# Designing a minibinder for anaerobic ribonucleoside-triphosphate reductase-activating protein

The target is the anaerobic ribonucleoside-triphosphate reductase-activating protein from Peptostreptococcus.

Target sequence: MNYHNITTNDMLNGEGLRSTLWVSGCDHYCVNCHNKETWDSNSGILFDRRAEKELFDSLRPDYISGLTISGGDPLNKNNILEVQRILMMFKLRFPNKTVWLYTGYRWEDVKLAPLFQYVDVLVDGKFEQDKYDINYPYAGSTNQRVIDVQKSLKENKVILYKLKGVL

Starting binder: NEELEEKLEKLVESGDVEELVEEYDEVLDKLEETDDEEEKEELLEEIFIFEEAFEELFEKRFGGHFFRFRRRRRFRNR

Predicted complex (target, then binder):
């Protein structure tokens, strides 16, 4: 698996301060995609043991709320197994911190993937420029959903995540 | 590796996550560093055993409702 960057103290891609891993590889080819440089699975650099240690060190401070995985698509065939392993290790090390995942896939098409046992929130769906809404929190366009993964698995239906400040 | 399996069963029962994670990290570091194909094969087998132990730990901690991505295989000792 390749990645482009690890963003620390990210306030834009999930609730609280987060570390965001920007993976390479995407087959969605969204018009006006914000992350076109991540489409090629060979772009960026190798996510090796040094990169993994950097990621986990950035997640250690108590003021970091969790991990976000975005970039290309973490559910791409070239990424999904490594992402699953990383999420497992994250939940083992930091059981009280949260996982947010961004994907261009729809929940209904990917919900059986084992990695979802480790995911708290999924932002699903392709970015669509004609549905862009600057006031829609965490999602880029209104066709996307912010899904409470654990509740959706438990109840076997889509349950939207209740954003803090809306309760 | 029967010795590793027995050790990991004890760590899962005690819930000693830090030791499990530290030992797993050491195996991953060795796998990245080695050029010996026999050692690579042994380390990959150890990784599989660790991953099964982690799945068991998740079931114990989180109420046993997680979907398993791998079925545990037991070989008969013959």
């Amino acid at each position: 698996m390749n990645y482009h960057n690890i963003t620390t103290n990210d306030m834009l891609n999930g609730e609280g301060l987060r570390s965001t891993l920007w993976v390479s590889g995407c087959d969605h080819y969204c018009v006006n995609c914000h992350n076109k440089e991540t489409w090629d699975s060979n772009s960026g650099i190798l996510f090796d043991r040094r990169a993994e240690k950097e990621l986990f060190d950035s997640l250690r401070p108590d003021y970091i709320s969790g991990l976000t995985i975005s970039g290309g698509d973490p559910l791409n065939k070239n990424n999904i197994l490594e992402v699953q392993r990383i999420l497992m290790m994250f939940k083992l090390r930091f059981p009280n911190k949260t996982v947010w995942l961004y994907t261009g896939y729809r929940w209904e098409d990917v919900k059986l993937a084992p990695l979802f046992q480790y995911v708290d929130v999924l932002v699903d769906g392709k970015f669509e420029q004609d549905k862009y809404d600057i006031n829609y929190p965490y999602a880029g366009s209104t066709n996307q959903r912010v899904i409470d993964v654990q509740k959706s698995l438990k109840e076997n239906k889509v349950i939207l995540y209740k954003l803090k400040g809306v309760l | 590796n029967e010795e590793l399996e027995e050790k990991l069963e004890k760590l899962v029962e005690s819930g000693d996550v830090e030791e499990l994670v530290e030992e797993y990290d050491e195996v991953l570091d060795k796998l990245e560093e080695t050029d010996d194909e026999e050692e690579k094969e042994e380390l990959l087998e150890e990784i599989f055993i660790f991953e099964e132990a982690f799945e068991e730990l998740f079931e114990k901690r989180f109420g046993g409702h997680f979907f398993r991505f791998r079925r545990r295989r037991r070989f008969r000792n013959r």

All structures and effects on binding described here are computed predictions, not laboratory measurements.

## The helical face and its surroundings

What happens when the starting binder, the first parent, receives F54R in helix 3?

Predicted binding is greatly reduced. The binder's Phe54 rests against the target's Met88, Met89 and Leu92, whereas the arginine variant cannot be placed reliably. A charged group probably suits this nonpolar patch poorly, since burying it means giving up contact with water. The parent stays.

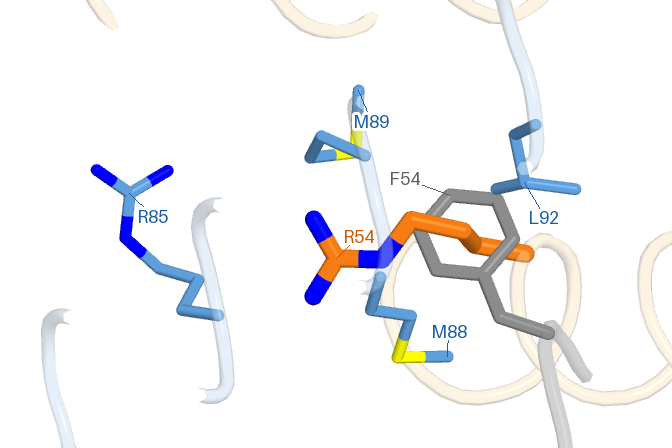
F54R, with the old side chain in gray, the new one in orange and the target's Arg85, Met88, Met89 and Leu92 in blue. The close-ups each come from a single predicted structure, whose polar contacts are dashed; the text goes by what most predictions agree on, which may be fewer bonds.

How does F62H, farther along helix 3, compare with the parent?

It is predicted to strengthen binding, and this design becomes the parent. Neither Phe62 nor His62 of the binder keeps a consistent contact with the target, so the contacts do not explain the gain.

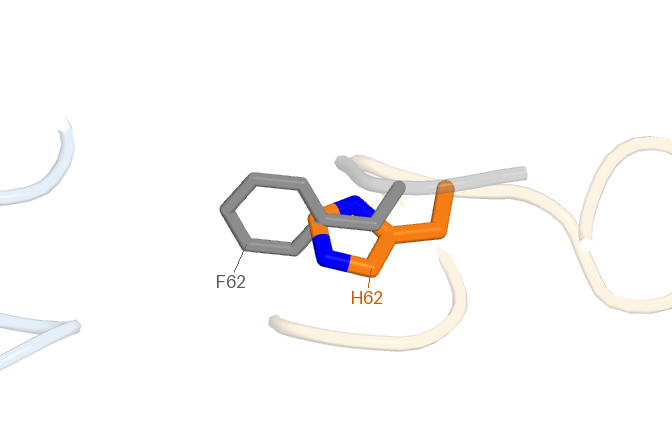
F62H, with no target residue near enough to be drawn.

What does D29E do in helix 2?

It brings a large predicted loss and is dropped. The binder's Asp29 forms salt bridges with the target's Arg49 and Lys53, but with glutamate no dependable complex emerges. Glutamate keeps the charge and adds one methylene group, which suggests that the exact placement of the carboxylate matters.

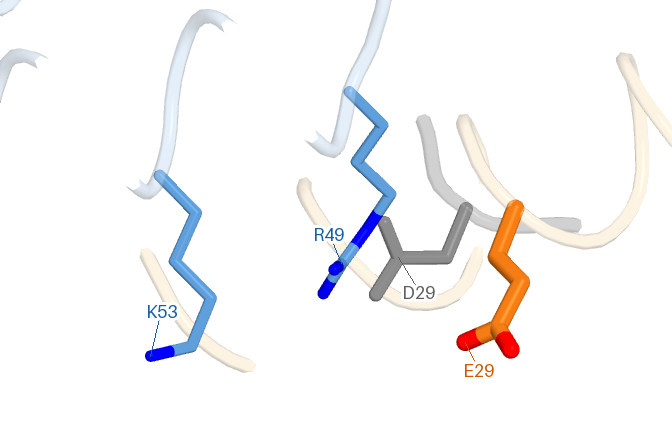
D29E beside the target's Arg49 and Lys53.

Does R68Y, in the binder's C-terminal loop, make a difference?

Predicted binding is essentially unchanged, so the parent stays. Neither side chain settles against the target, which may be why trading a positive charge for an aromatic ring matters so little.

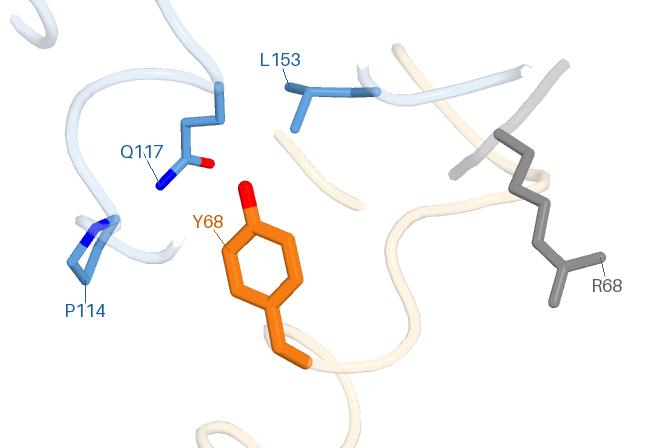
R68Y near the target's Pro114, Gln117 and Leu153, with the old binder overlaid on the new pose.

Back in helix 2, what is the effect of Y24F?

Predicted affinity is much lower, and the binder keeps Tyr24. This tyrosine lies against the target's Met89, while the phenylalanine variant has no convincing bound arrangement. Only the hydroxyl is removed, so that group appears important, although the packing contact alone does not show why.

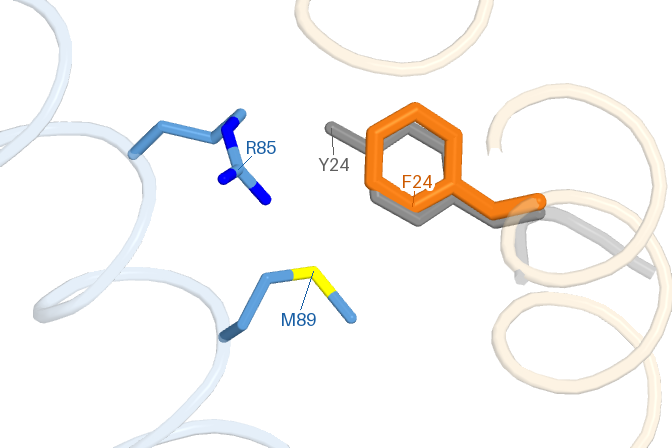
Y24F beside the target's Arg85 and Met89.

## The loop and the end of helix 3

How does the loop edit R72K fare?

It is about level with the parent by the score and is not carried forward. The edit preserves the positive charge, and neither residue has a lasting partner on the target.

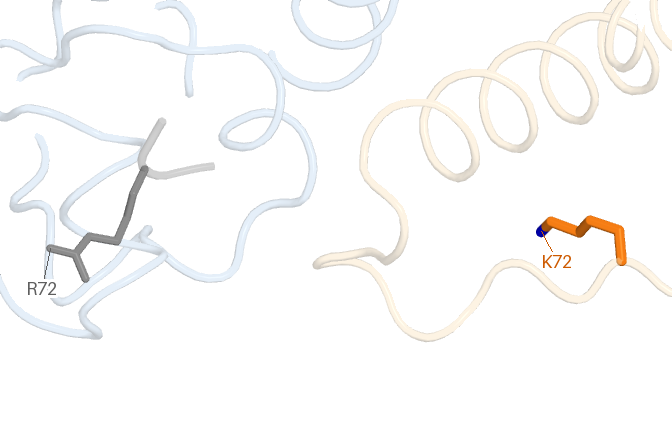
R72K, with the old binder overlaid on the new pose and no target residue within drawing range.

What comes of R61L/F75S, which changes helix 3 and the loop in one round?

There is no clear predicted gain or loss, and the parent stands. The binder's Arg61 only grazes the target's Lys91, Leu92 and Pro95, and leucine makes no persistent contact there. Binder position 75 has no regular partner before or after. The binder does shift on the target, but the movement cannot be assigned to either edit.

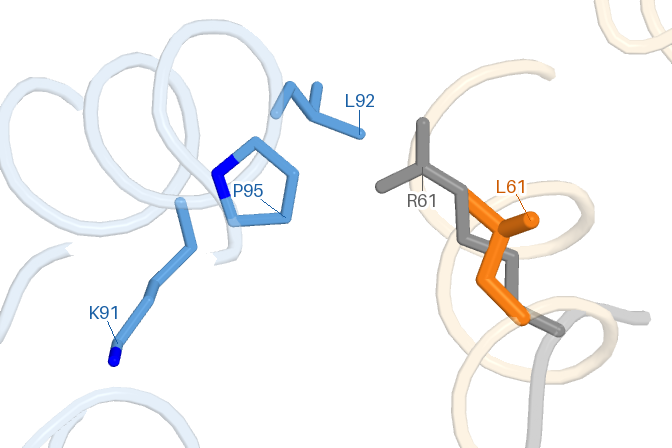
R61L near the target's Lys91, Leu92 and Pro95.

## The methionine patch and its rim

How does the design respond to F54Y?

The edit is predicted to weaken binding sharply and is discarded. The binder's Phe54 covers the target's Met88, Met89 and Leu92, and once a hydroxyl is added to its ring, the binder's placement becomes uncertain. Like arginine, tyrosine is longer and more polar than phenylalanine, and either property could disturb this greasy contact.

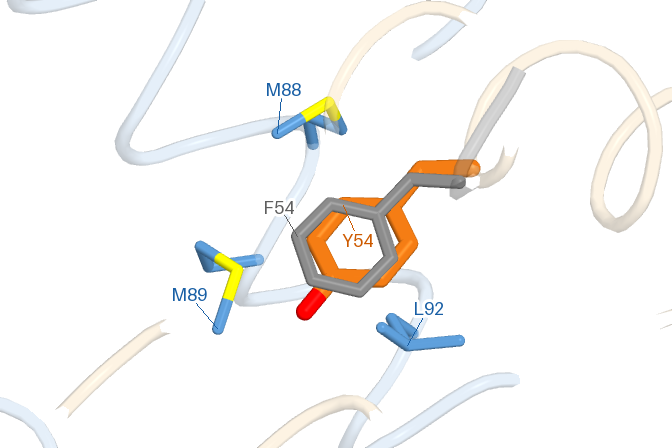
F54Y facing the target's Met88, Met89 and Leu92.

What about V21I/F58Y, with one edit in helix 2 and one in helix 3?

Predicted affinity is higher, and both edits pass into the new parent. The binder's Ile21 keeps valine's contacts with the target's Met89 and Arg93 and also reaches Leu92. The binder's Phe58 touches the target's Met88, Lys91, Leu92 and Tyr118. As tyrosine, it sits against Lys91, Gln117 and Tyr118 and forms a hydrogen bond to the Gln117 backbone. Fuller packing and a new polar anchor could each help, but this round does not separate them.

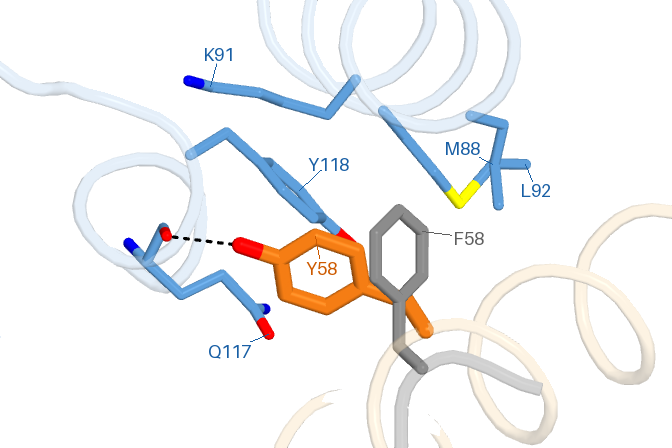
F58Y among the target's Met88, Lys91, Leu92, Gln117 and Tyr118.

Where does E51I/Y58W leave the design?

It is far inferior by the score, so neither edit is kept. The binder's Glu51 lies against the target's Arg85 and Met88, whereas isoleucine contacts only Met88. The binder's Trp58 still meets the target's Lys91, Gln117 and Tyr118 and hydrogen-bonds to Gln117, though the bond to the backbone is gone. Elsewhere, the binder's Phe67 picks up the target's Pro114, while its Ile21 loses the target's Leu92. The missing negative charge, the bulkier ring or both may be responsible.

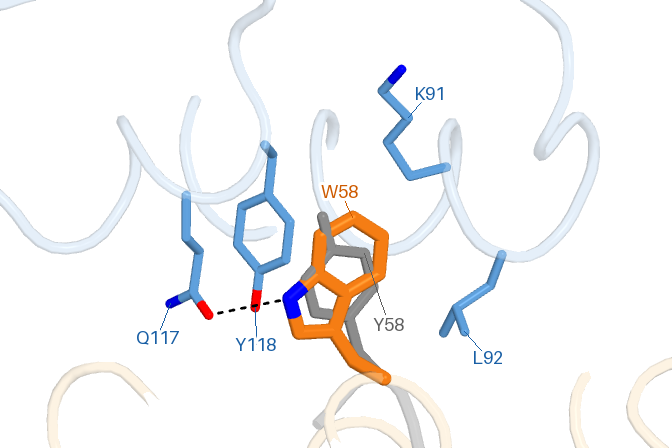
Y58W beside the target's Lys91, Leu92, Gln117 and Tyr118.

What happens with the single edit E51A?

The predicted loss is large, and the binder retains Glu51. With alanine in place of the side chain that meets the target's Arg85 and Met88, no trustworthy pose is found. Alanine generally suits helices, so the likelier cause is the loss of glutamate's reach or of its charge near Arg85, although no salt bridge is seen there.

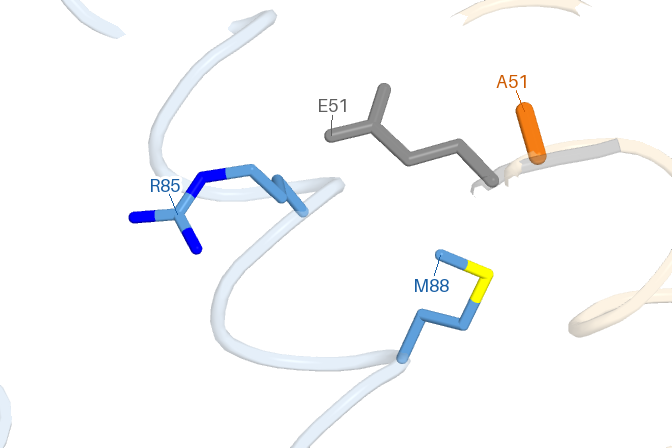
E51A next to the target's Arg85 and Met88.

How does Y24M affect the current parent?

Predicted binding is reduced by a wide margin, and the edit is set aside. In this parent, the binder's Tyr24 both leans on the target's Met89 and hydrogen-bonds to its Arg85. The methionine variant finds no well-defined position on the target. Methionine and phenylalanine both lack the hydroxyl, which suggests that nonpolar packing alone is insufficient here.

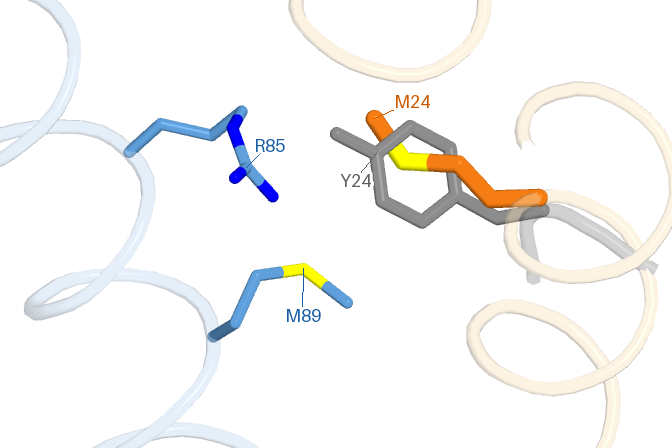
Y24M beside the target's Arg85 and Met89.

What is the result of E51Q/F54L?

Predicted affinity is lower, so the parent remains. The binder's Gln51 only brushes the target's Arg85 and Met88, where glutamate makes fuller contact. The binder's Leu54 keeps all of phenylalanine's target partners, Met88, Met89 and Leu92, and the binder's Glu55 gains a contact with Met88. The thinner contact at position 51 is a plausible cause, but this round alone cannot establish it.

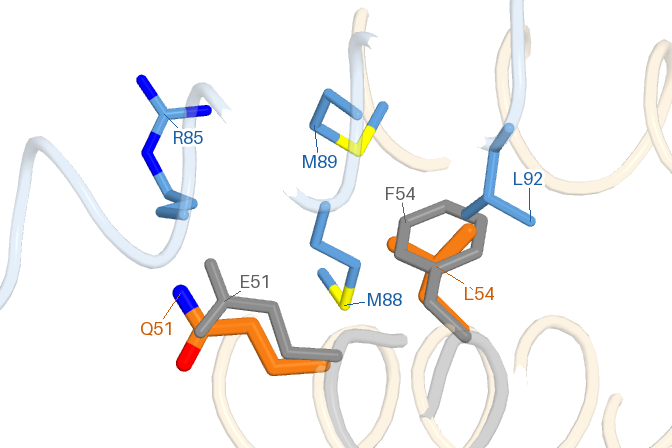
E51Q/F54L opposite the target's Arg85, Met88, Met89 and Leu92.

How does L28V/F54M turn out?

The pair is predicted to weaken binding greatly and is not adopted. The binder's Val28 touches the target's Arg49, as leucine does, and the binder's Met54 still meets the target's Met88, Met89 and Leu92. Yet the binder moves: its Phe66 reaches the target's Gln117, its Glu51 leaves Met88, and its Glu32 draws away from the target's like-charged Asp48. The shorter, less helix-friendly valine or the more flexible methionine might alter the fit, but neither is tested alone.

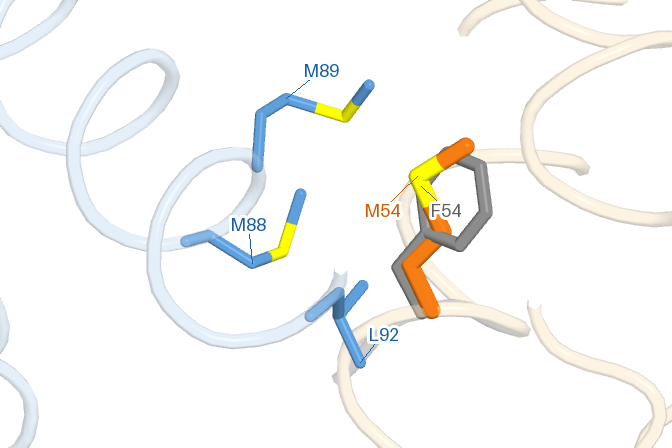
F54M facing the target's Met88, Met89 and Leu92.

What does F54L do by itself?

Predicted binding is improved, and the edit is kept. The binder's Leu54 contacts the target's Met88, Met89 and Leu92, just as phenylalanine does, so a compact, branched side chain may simply fit this patch better. Because E51Q/F54L gives a predicted loss from the same parent, E51Q emerges as the harmful edit in that pair. The binder's Glu51 loses its contact with Met88 even in this improved design, hinting that its charge matters more than that packing.

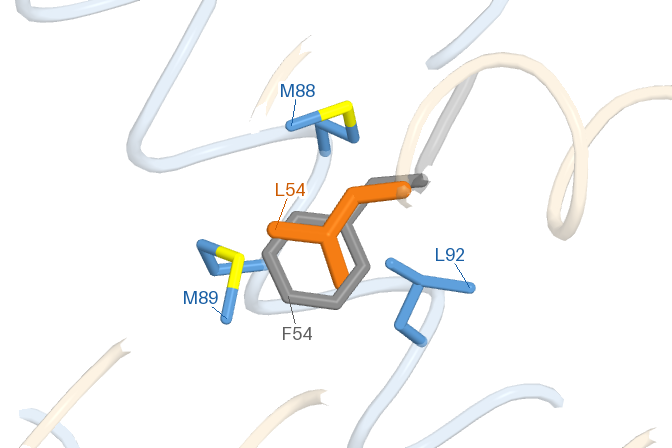
F54L facing the target's Met88, Met89 and Leu92.

## The whole interface

The best design overall carries V21I/F54L/F58Y/F62H and is far superior to the starting binder by the score, with a confidently predicted interface.

Final binder: NEELEEKLEKLVESGDVEELIEEYDEVLDKLEETDDEEEKEELLEEIFIFEEALEELYEKRHGGHFFRFRRRRRFRNR

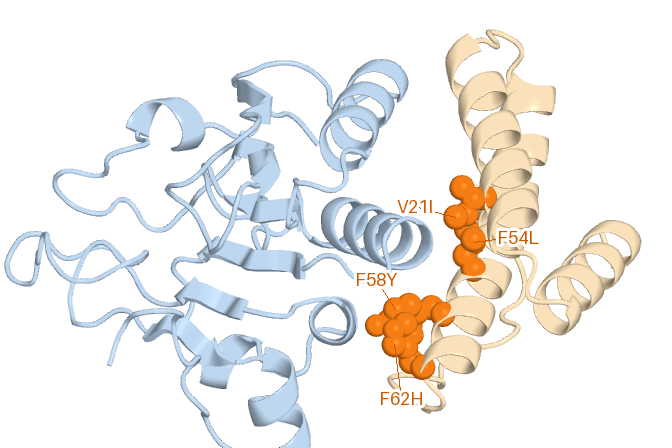
The final complex, with the target in pale blue, the binder in pale orange and the side chains that differ from the start as orange spheres.

The predictions favor a binder that covers the target's Met88, Met89 and Leu92 with nonpolar side chains, here the binder's Val17, Ile21, Leu54 and Leu57. Leucine does best among the residues tried at position 54. At the rim, they favor tyrosines with hydrogen-bond partners: the binder's Tyr24 with the target's Arg85, and the binder's Tyr58 with the target's Gln117 backbone, though the gain from Tyr58 is seen only together with Ile21. Farther out, the binder's Arg61 bonds to the backbone of the target's Leu92 and rests on Pro95, while the binder's Phe67 meets the target's Pro114.

The target's basic residues call for acidic partners. The binder's Asp25 pairs with the target's Arg49 and Arg93, and the binder's Asp29 with Arg49 and Lys53, while its Leu28 and Glu32 also lie against Arg49. Glutamate is preferred at binder position 51, although the final contacts do not explain why.

The predictions argue against long polar or charged side chains at binder position 54, removing the hydroxyl at 24, lengthening the aspartate at 29 and neutralizing the glutamate at 51. At these positions, even a chemically conservative edit can carry a predicted cost.